The target is holo-[acyl-carrier-protein] synthase from Fretibacterium, an enzyme that attaches phosphopantetheine to acyl carrier protein. The site is mostly helical and combines hydrophobic side chains with several arginines.

Target sequence: MIAGIGIDLCRVSRMQRAVGSLRFVERVFRAEEIAYAESKGNERARAASYASAFAAREAFCKASGVPLARVALASGFCLLRKGGVPEIKLSPEIEALFLPGLPRRLWVSLTHDGDYAAAVVVIERL

Starting nanobody: QVQLQESGGGLVQAGGSLRLSCAASGSISDSDFVGWYRQAPGKQREFVAISAHGFEFYAGSVKGRFTISRDNAKNTVYLQMNSLEPEDTAVYYCNVETEEGEYWGQGTQVTVSA

In silico complex, binder last:
């Protein structure tokens, strides 16, 4: 059963400026997200990767009702890229903020084109 | 070392508005994290709003009612508070995080009466 769906965009150029700050990167993103983004061969591709991870946070918040600050400021939200396939990993603290004690699955799809990265998140209650 | 001084607190009726100001003694840049926290009697200090690089983050309880802004030319951070409720009663603290460190103001009291 679908318990929530969210979609959002993040401007790549705005993110490109922000990720020039180490404090911003470390405050907002998790180590795995940073490692993935920094593996890209150019500044635009790195910014698009960060923008996708931020859009995933926004889309998750729309799907779950969790406030953005809880998943974007030193949080237990991480967008993993295993073999290029996106997966959201949440800490138990964040999981407790929505559907507590219920089995669930998160689905995420990402794209970017031009100056925008987009994410869609679906919450499935099992 | 940056010193912060809050102003604009006071007594207001429920549904009213206030604008808090936080004057910094040193320069504030877009890369600095600027924010507002609050502490009600008997409670822990809680996050209200933070801004960095044009990104803004709000506590769920204040989203849509409060707006953080800044004027870097005046080294000042603002919190516009609309649709105030008695539950917003607290001491509000300004916070600035720079490469040199983290700084706090002394706080300003906001009291919202029914």
């Amino acid at each position: 059963m679908i318990a929530g769906i969210g979609i959002d965009l993040c401007r790549v150029s705005r993110m490109q400026r922000a990720v020039g700050s180490l404090r911003f990167v470390e405050r907002v993103f998790r180590a795995e997200e940073i490692a993935y983004a920094e593996s890209k061969g150019n500044e635009r591709a790195r910014a698009a990767s960060y923008a996708s991870a931020f859009a995933a946070r926004e889309a998750f918040c729309k799907a779950s009702g969790v406030p953005l600050a809880r998943v974007a400021l030193a949080s237990g939200f991480c967008l993993l890229r295993k073999g290029g396939v996106p997966e959201i990993k949440l800490s138990p603290e964040i999981e407790a903020l929505f559907l507590p004690g219920l089995p669930r699955r998160l689905w995420v799809s990402l794209t970017h084109d031009g100056d925008y990265a987009a994410a869609v998140v679906v919450i499935e209650r099992l | 070392q940056v010193q912060l001084q809050e102003s604009g607190g006071g007594l207001v009726q429920a549904g009213g508005s206030l604008r808090l100001s936080c004057a910094a003694s040193g320069s504030i840049s877009d890369s600095d994290f600027v924010g507002w926290y609050r502490q009600a009697p008997g409670k822990q200090r809680e996050f209200v709003a933070i801004s960095a690089h044009g990104f803004e983050f709000y506590a769920g309880s204040v989203k849509g009612r409060f707006t953080i802004s800044r004027d870097n030319a005046k080294n000042t951070v603002y919190l516009q508070m609309n649709s105030l409720e008695p539950e917003d009663t607290a001491v509000y603290y300004c916070n600035v995080e720079t490469e040199e460190g983290e700084y706090w103001g002394q706080g300003t009291q906001v009291t919202v009466s029914a």

All structures and outcomes here are computed, and none has been tested experimentally.

At the start, nanobody F33 in CDR1, framework F47, and H53, F55 and F57 in CDR2 lie against the target, while E97 in CDR3 forms a salt bridge with target R27. Each step mutates the best nanobody so far, called the parent, and is compared with it.

## Step 1

The mutations are S31→R and F33→Y in CDR1, with G54→N and Y58→W in CDR2. F33 rests on target R23, F24 and R27, while the others make only glancing contact. Computed binding goes down sharply. R31 gains a backbone hydrogen bond to target R23, but Y33 loses target F24, perhaps because its hydroxyl fits poorly there.

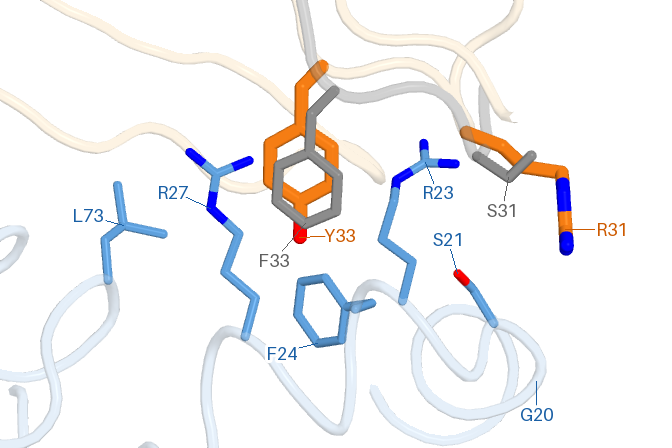
F33→Y and S31→R near target R23, F24 and R27, with old side chains gray, new ones orange and target residues blue. Each close-up shows one of several predicted models, with close polar atoms joined by dashes; some don't hold up in repeat predictions, and the text doesn't count them.

## Step 2

S31→K and F33→W come with H53→N and F57→G. H53 touches target A18, S21 and F24, and F57 covers target F54, L68, A69, A72 and L73. Predicted affinity is far lower. No reliable pose emerges, though removing a ring from that hydrophobic patch is a plausible cost.

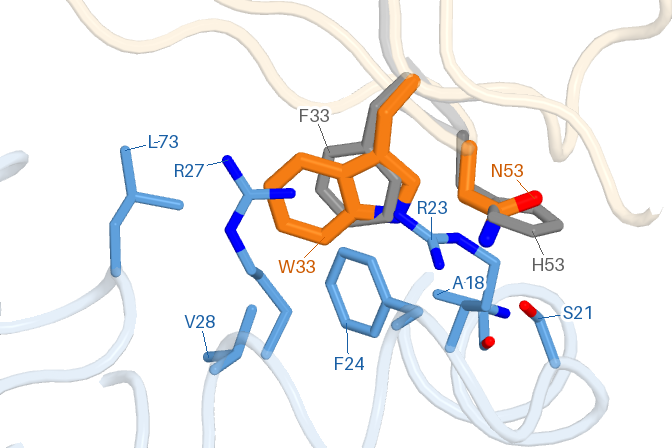
F33→W and H53→N laid onto the parent's pose, near target A18, F24 and R27.

## Step 3

H53→I, G54→W and F55→M alter adjacent CDR2 residues, of which F55 lies against target R14, M15, A18, F24 and F54. The set is predicted to be harmful. W54 takes over target R14, M15 and A18, M55 keeps only the two phenylalanines, and I53 loses target S21. The added tryptophan apparently cannot make up for the rings removed.

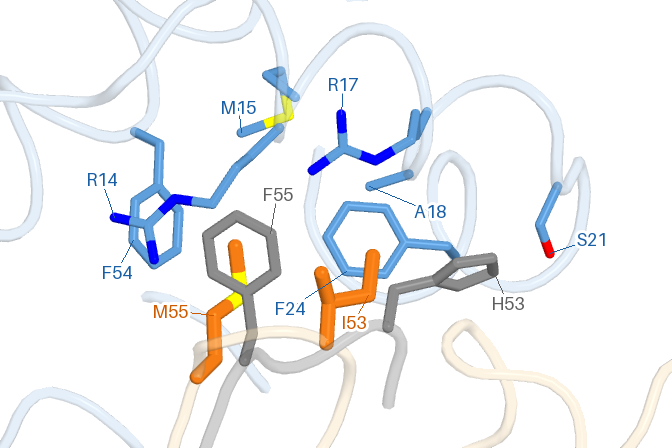
F55→M and H53→I beside target A18, F24 and F54.

## Step 4

H53→F, facing target A18, S21 and F24, is joined by D30→E and E99→D, at CDR1 and CDR3 positions without lasting contacts. Computed binding goes up, and this design becomes the parent. F53 keeps the histidine's contacts and adds target R17, while E30 and D99 form salt bridges with target R17 and R23, respectively. Broader nonpolar contact and charge pairing may both contribute.

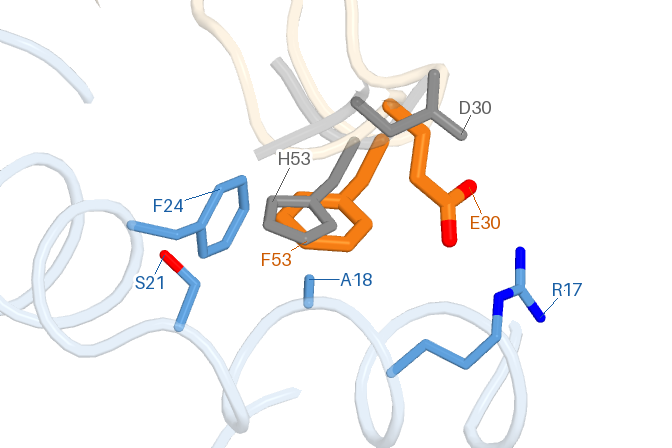
H53→F and D30→E with target R17, A18, S21 and F24.

## Step 5

This step combines D32→N, F33→Y, E56→D and D99→E. D32 grazes target R23, which F33 and D99 both engage, and E56 grazes target L68. The mutations are predicted to destabilize the complex. Y33 again loses target F24, suggesting a poorer fit. Target R23 gains a salt bridge to nanobody E97, but loses the one to position 99 and its backbone hydrogen bond with nanobody S31.

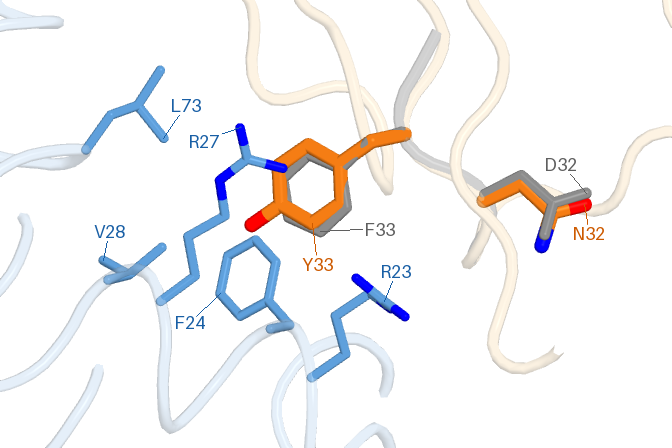
F33→Y and D32→N near target R23, F24 and R27.

## Step 6

S29→K, S31→G and V34→A in CDR1 accompany A52→V in CDR2. S31 has a backbone hydrogen bond to target R23, A52 touches target F24, and the other two lack stable contacts. Predicted affinity is higher, and all four are carried forward. The hydrogen bond disappears, but nanobody E97 adds a salt bridge to target R23. V52 stays on target F24, where its larger side chain may fill space better.

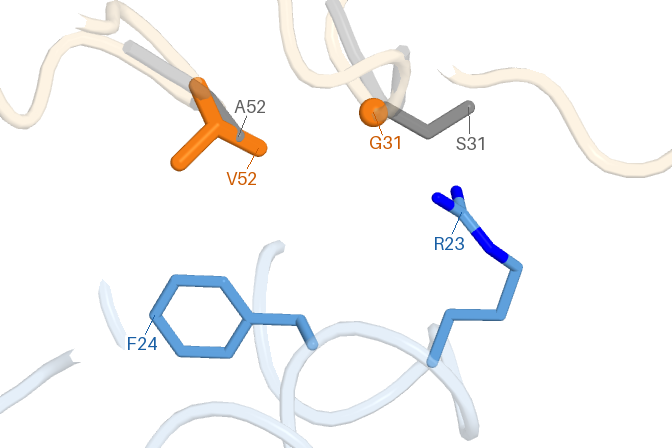
A52→V and S31→G beside target R23 and F24.

## Step 7

The new parent receives F33→Y, F53→G, F55→I and D99→G. All three phenylalanines touch target F24, with F55 also reaching target C10, whereas D99 now only skims target R23. Computed binding drops steeply. The nanobody cannot be placed with confidence, possibly because the aromatic cluster around target F24 is dismantled.

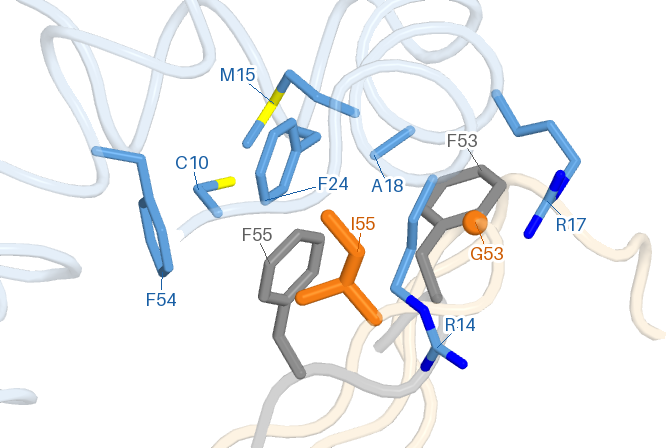
F55→I and F53→G with target C10, M15, A18 and F24.

## Step 8

F33→D and F55→W replace two of those rings, and T98→E changes a CDR3 residue that brushes target R23. The combination is predicted to be very harmful. D33 forms salt bridges with target R23 and R27, while nanobody E97 loses its bridge to the former. W55 trades target C10 for A18. The new charge pairs may be poor compensation for the packing of F33.

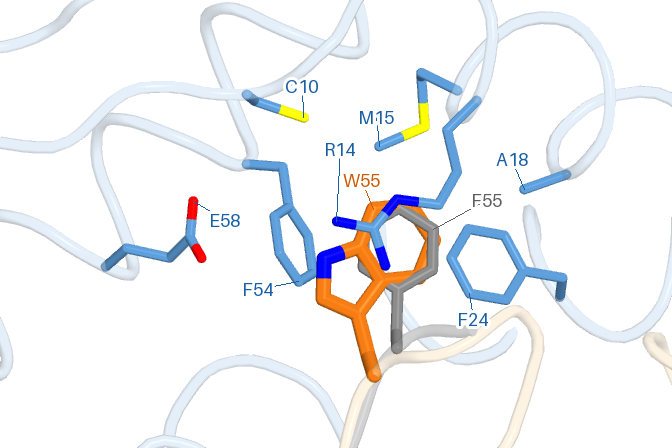
F55→W among target C10, R14, M15, A18, F24 and F54.

## Step 9

The mutations are E30→P, F33→I and D99→Q. E30 pairs with target R17, F33 spans target R23, F24 and R27, and D99 is peripheral. Predicted affinity is much lower. The salt bridge is gone, I33 hardly reaches target R27, and nanobody F53 loses target F24. These losses probably outweigh a new contact between nanobody I50 and target L73.

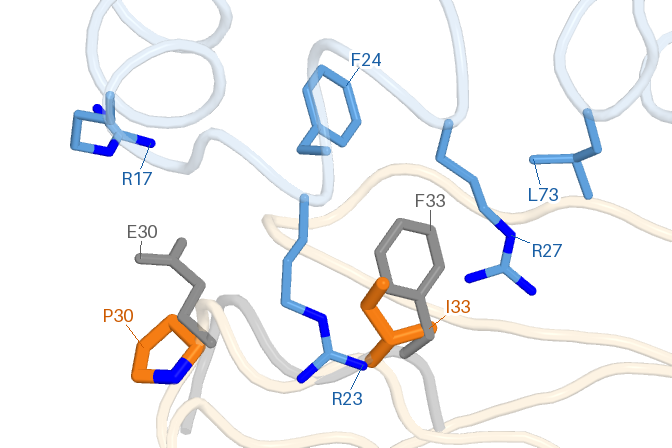
F33→I and E30→P near target R17, R23, F24 and R27.

## Step 10

G31→W alters a position with no stable contact, F53→Q the ring on target R17 and A18, and F57→K the ring on the patch around target L68. Computed binding goes far down. The pose is uncertain, but placing lysine's charge against a hydrophobic surface is likely to be costly.

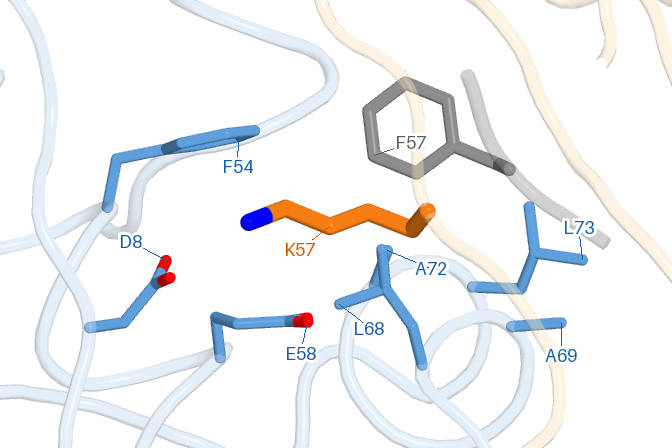
F57→K facing target F54, L68, A72 and L73.

## Step 11

F33→G, F55→V and F57→M replace rings that together cover target F24 and F54, while Y58→I changes a residue skirting target P67 and A69. They are predicted to destabilize the complex greatly. No dependable pose results, and the smaller or more flexible side chains may leave the hydrophobic surface poorly covered.

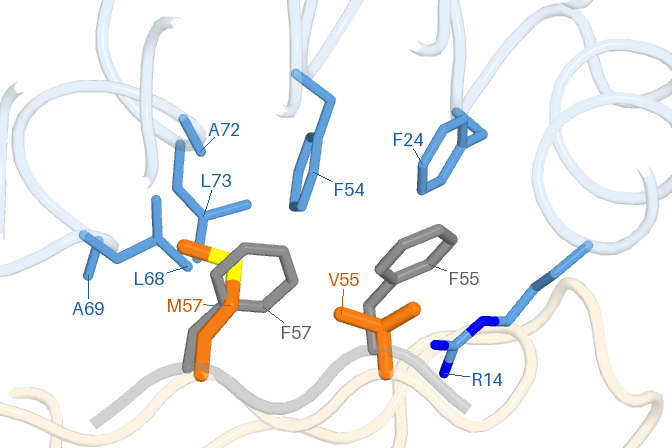
F55→V and F57→M laid onto the parent's pose, near target F24, F54 and L68.

## Step 12

F57→L and Y58→D, in and beside the patch around target L68, come with E97→I, at the residue pairing with target R23 and R27. Predicted affinity falls a long way. L57 loses target F54 and A69, and I97 cannot form salt bridges, although nanobody D32 picks up target R23. Reduced packing and lost charge pairing could each be responsible.

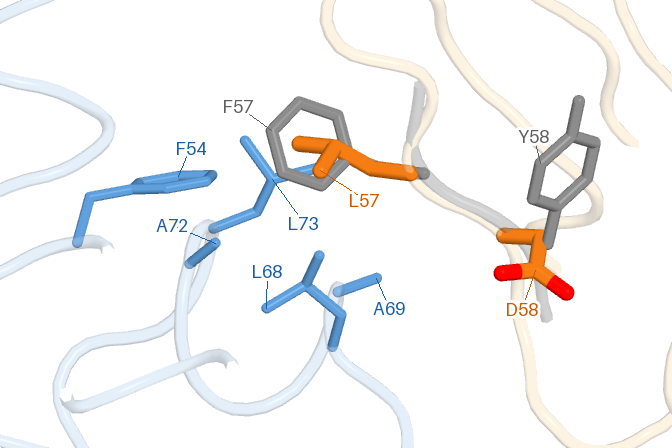
F57→L and Y58→D with target F54, L68, A69, A72 and L73.

## Step 13

E30→D shortens the partner of target R17, while E56→L and D99→E change residues that lightly touch target L68 and R23, respectively. The set is predicted to be harmless but no improvement, so the parent stays. D30 keeps the salt bridge and the other two remain marginal, which probably explains the tolerance.

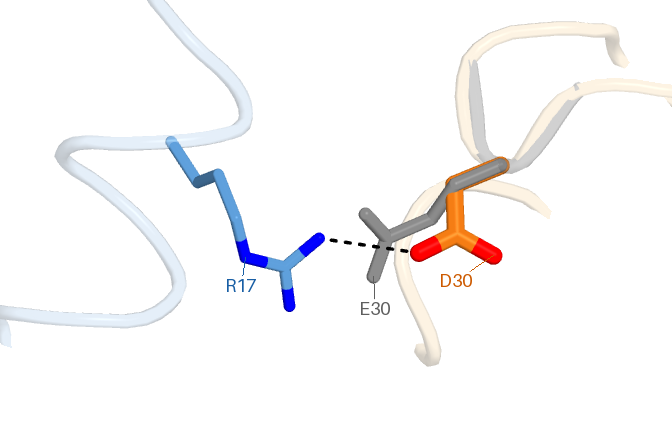
E30→D beside target R17.

## Step 14

F33→I, V52→G and F53→H change three residues on target F24, and G54→Y replaces a glycine with a backbone hydrogen bond to target R14. Computed binding goes down markedly. New contacts cannot be assigned reliably, but thinner packing around target F24 is one possible cause.

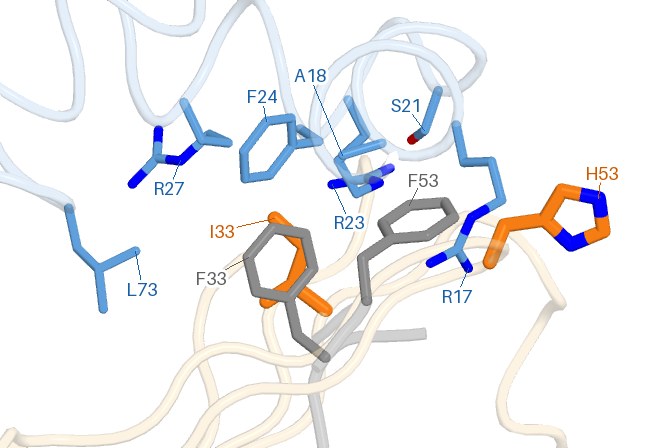
F33→I and F53→H near target R17, R23, F24 and R27.

## Step 15

V52→M, F57→V and E97→A affect, in turn, contacts with target F24, the patch around target L68, and target R23 and R27. The predicted effect is strongly harmful. The pose is unresolved. As in step 12, position 57 shrinks while position 97 loses its charge, and either may matter.

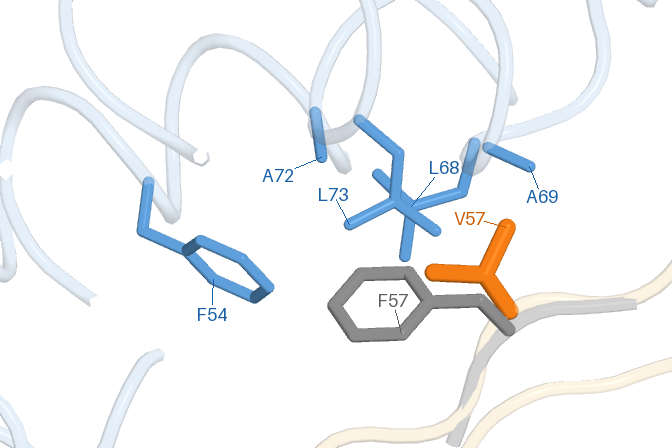
F57→V laid onto the parent's pose, facing target F54, L68 and L73.

## Step 16

F53→N, at the ring on target R17, A18, S21 and F24, is combined with Y58→F and D99→W at the interface rim. Predicted affinity is far below the parent's. N53 retains only target A18, and nanobody E30 loses its salt bridge to target R17. The rim contacts stay faint, so the missing ring is the likeliest cause, though it is not tested alone.

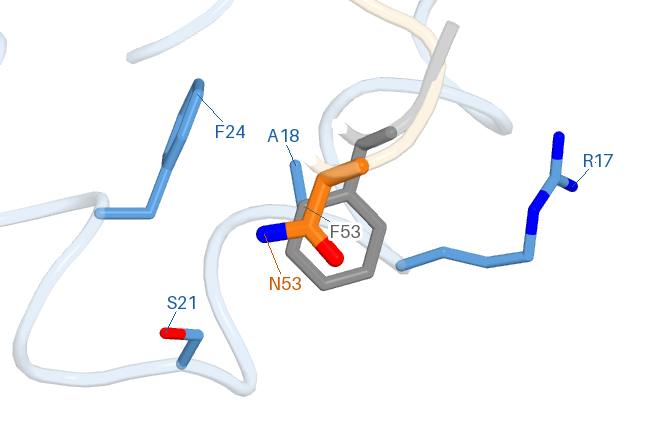
F53→N with target R17, A18, S21 and F24.

## Step 17

The mutations are V52→W, E56→W, Y58→I and E97→D. V52 sits on target F24, E56 and Y58 are peripheral, and E97 pairs with target R23 and R27. A large destabilization of the complex is predicted. D97 keeps both bridges, but the nanobody shifts, with W52 on target L68, A69 and L73, and nanobody F33, F47 and F53 each losing a contact. Tryptophan may be too bulky for the valine's place.

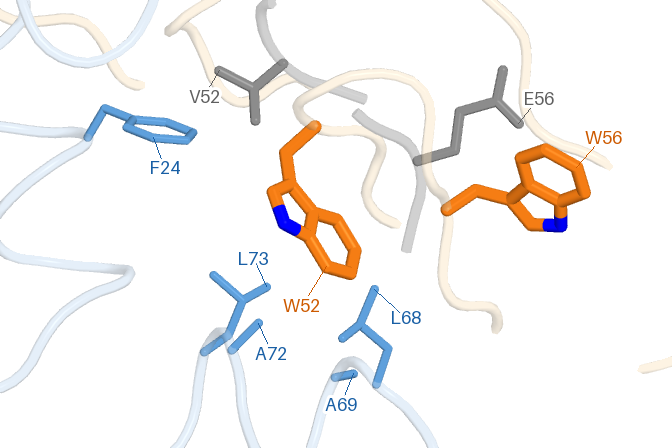
V52→W and E56→W near target F24, L68, A69 and L73.

## Step 18

G31→L, V52→Y, F55→Y and F57→G are made together. G31 has no lasting contact, while the others cover target F24, F54 or both. Computed binding is much reduced. No trustworthy pose is found, and crowding at position 52 or a cavity at 57 could contribute.

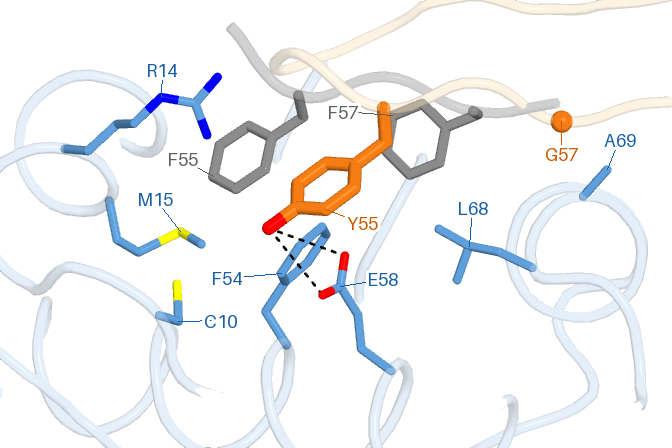
F55→Y and F57→G with target C10, M15, F54 and L68.

## Step 19

F33→V and F53→Y change rings on target F24, G54→R the hydrogen-bond partner of target R14, and T98→V a residue brushing target R23. The set is predicted to be highly harmful. With placement uncertain, contacts offer no explanation, although a lost ring and a positive charge near target arginines are both suspect.

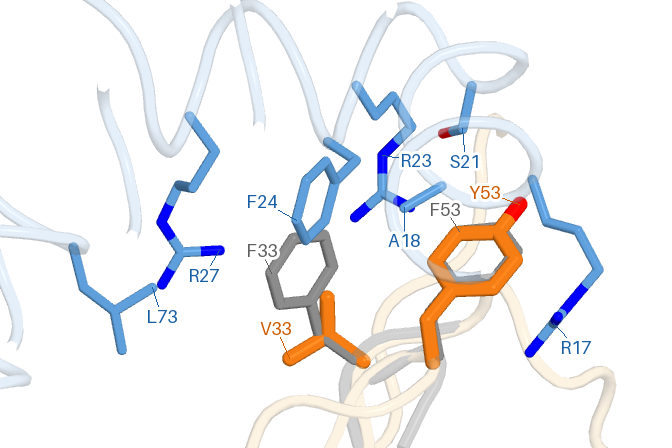
F53→Y and F33→V laid onto the parent's pose, near target R17, F24 and R27.

## The resulting design and the target's preferences

The best design comes from step 6 and carries S29→K, D30→E, S31→G, V34→A, A52→V, H53→F and E99→D. Its predicted affinity is far higher than that of the starting nanobody, and its interface is modelled with confidence.

Final sequence: QVQLQESGGGLVQAGGSLRLSCAASGSIKEGDFAGWYRQAPGKQREFVAISVFGFEFYAGSVKGRFTISRDNAKNTVYLQMNSLEPEDTAVYYCNVETDEGEYWGQGTQVTVSA

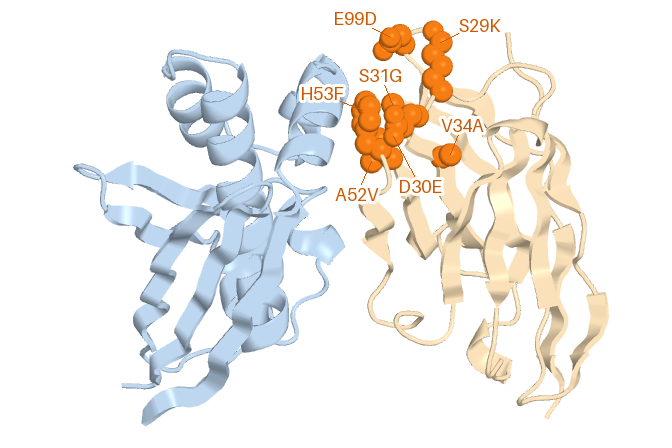
The final complex, with the target pale blue, the nanobody pale orange and side chains that differ from the start as orange spheres.

The predictions favor a core of phenylalanines flanked by acidic residues. Nanobody F33, F53 and F55 surround target F24, together with a compact hydrophobic residue, V52. F55 also reaches target C10, R14, M15 and F54, while nanobody F57 covers target F54, L68, A69, A72 and L73, with framework F47 alongside. Glycine at nanobody position 54 makes a backbone hydrogen bond to target R14. Either glutamate or aspartate at position 30 pairs with target R17, and glutamate at 97 pairs with target R23 and R27. Positions 56 and 99 tolerate some change.

Because mutations always come in groups, individual contributions remain inferences. With that limit, the predictions argue against making any of the four CDR phenylalanines smaller, more polar or larger, putting bulky residues at nanobody positions 52 or 54, and removing the negative charge at 30 or 97.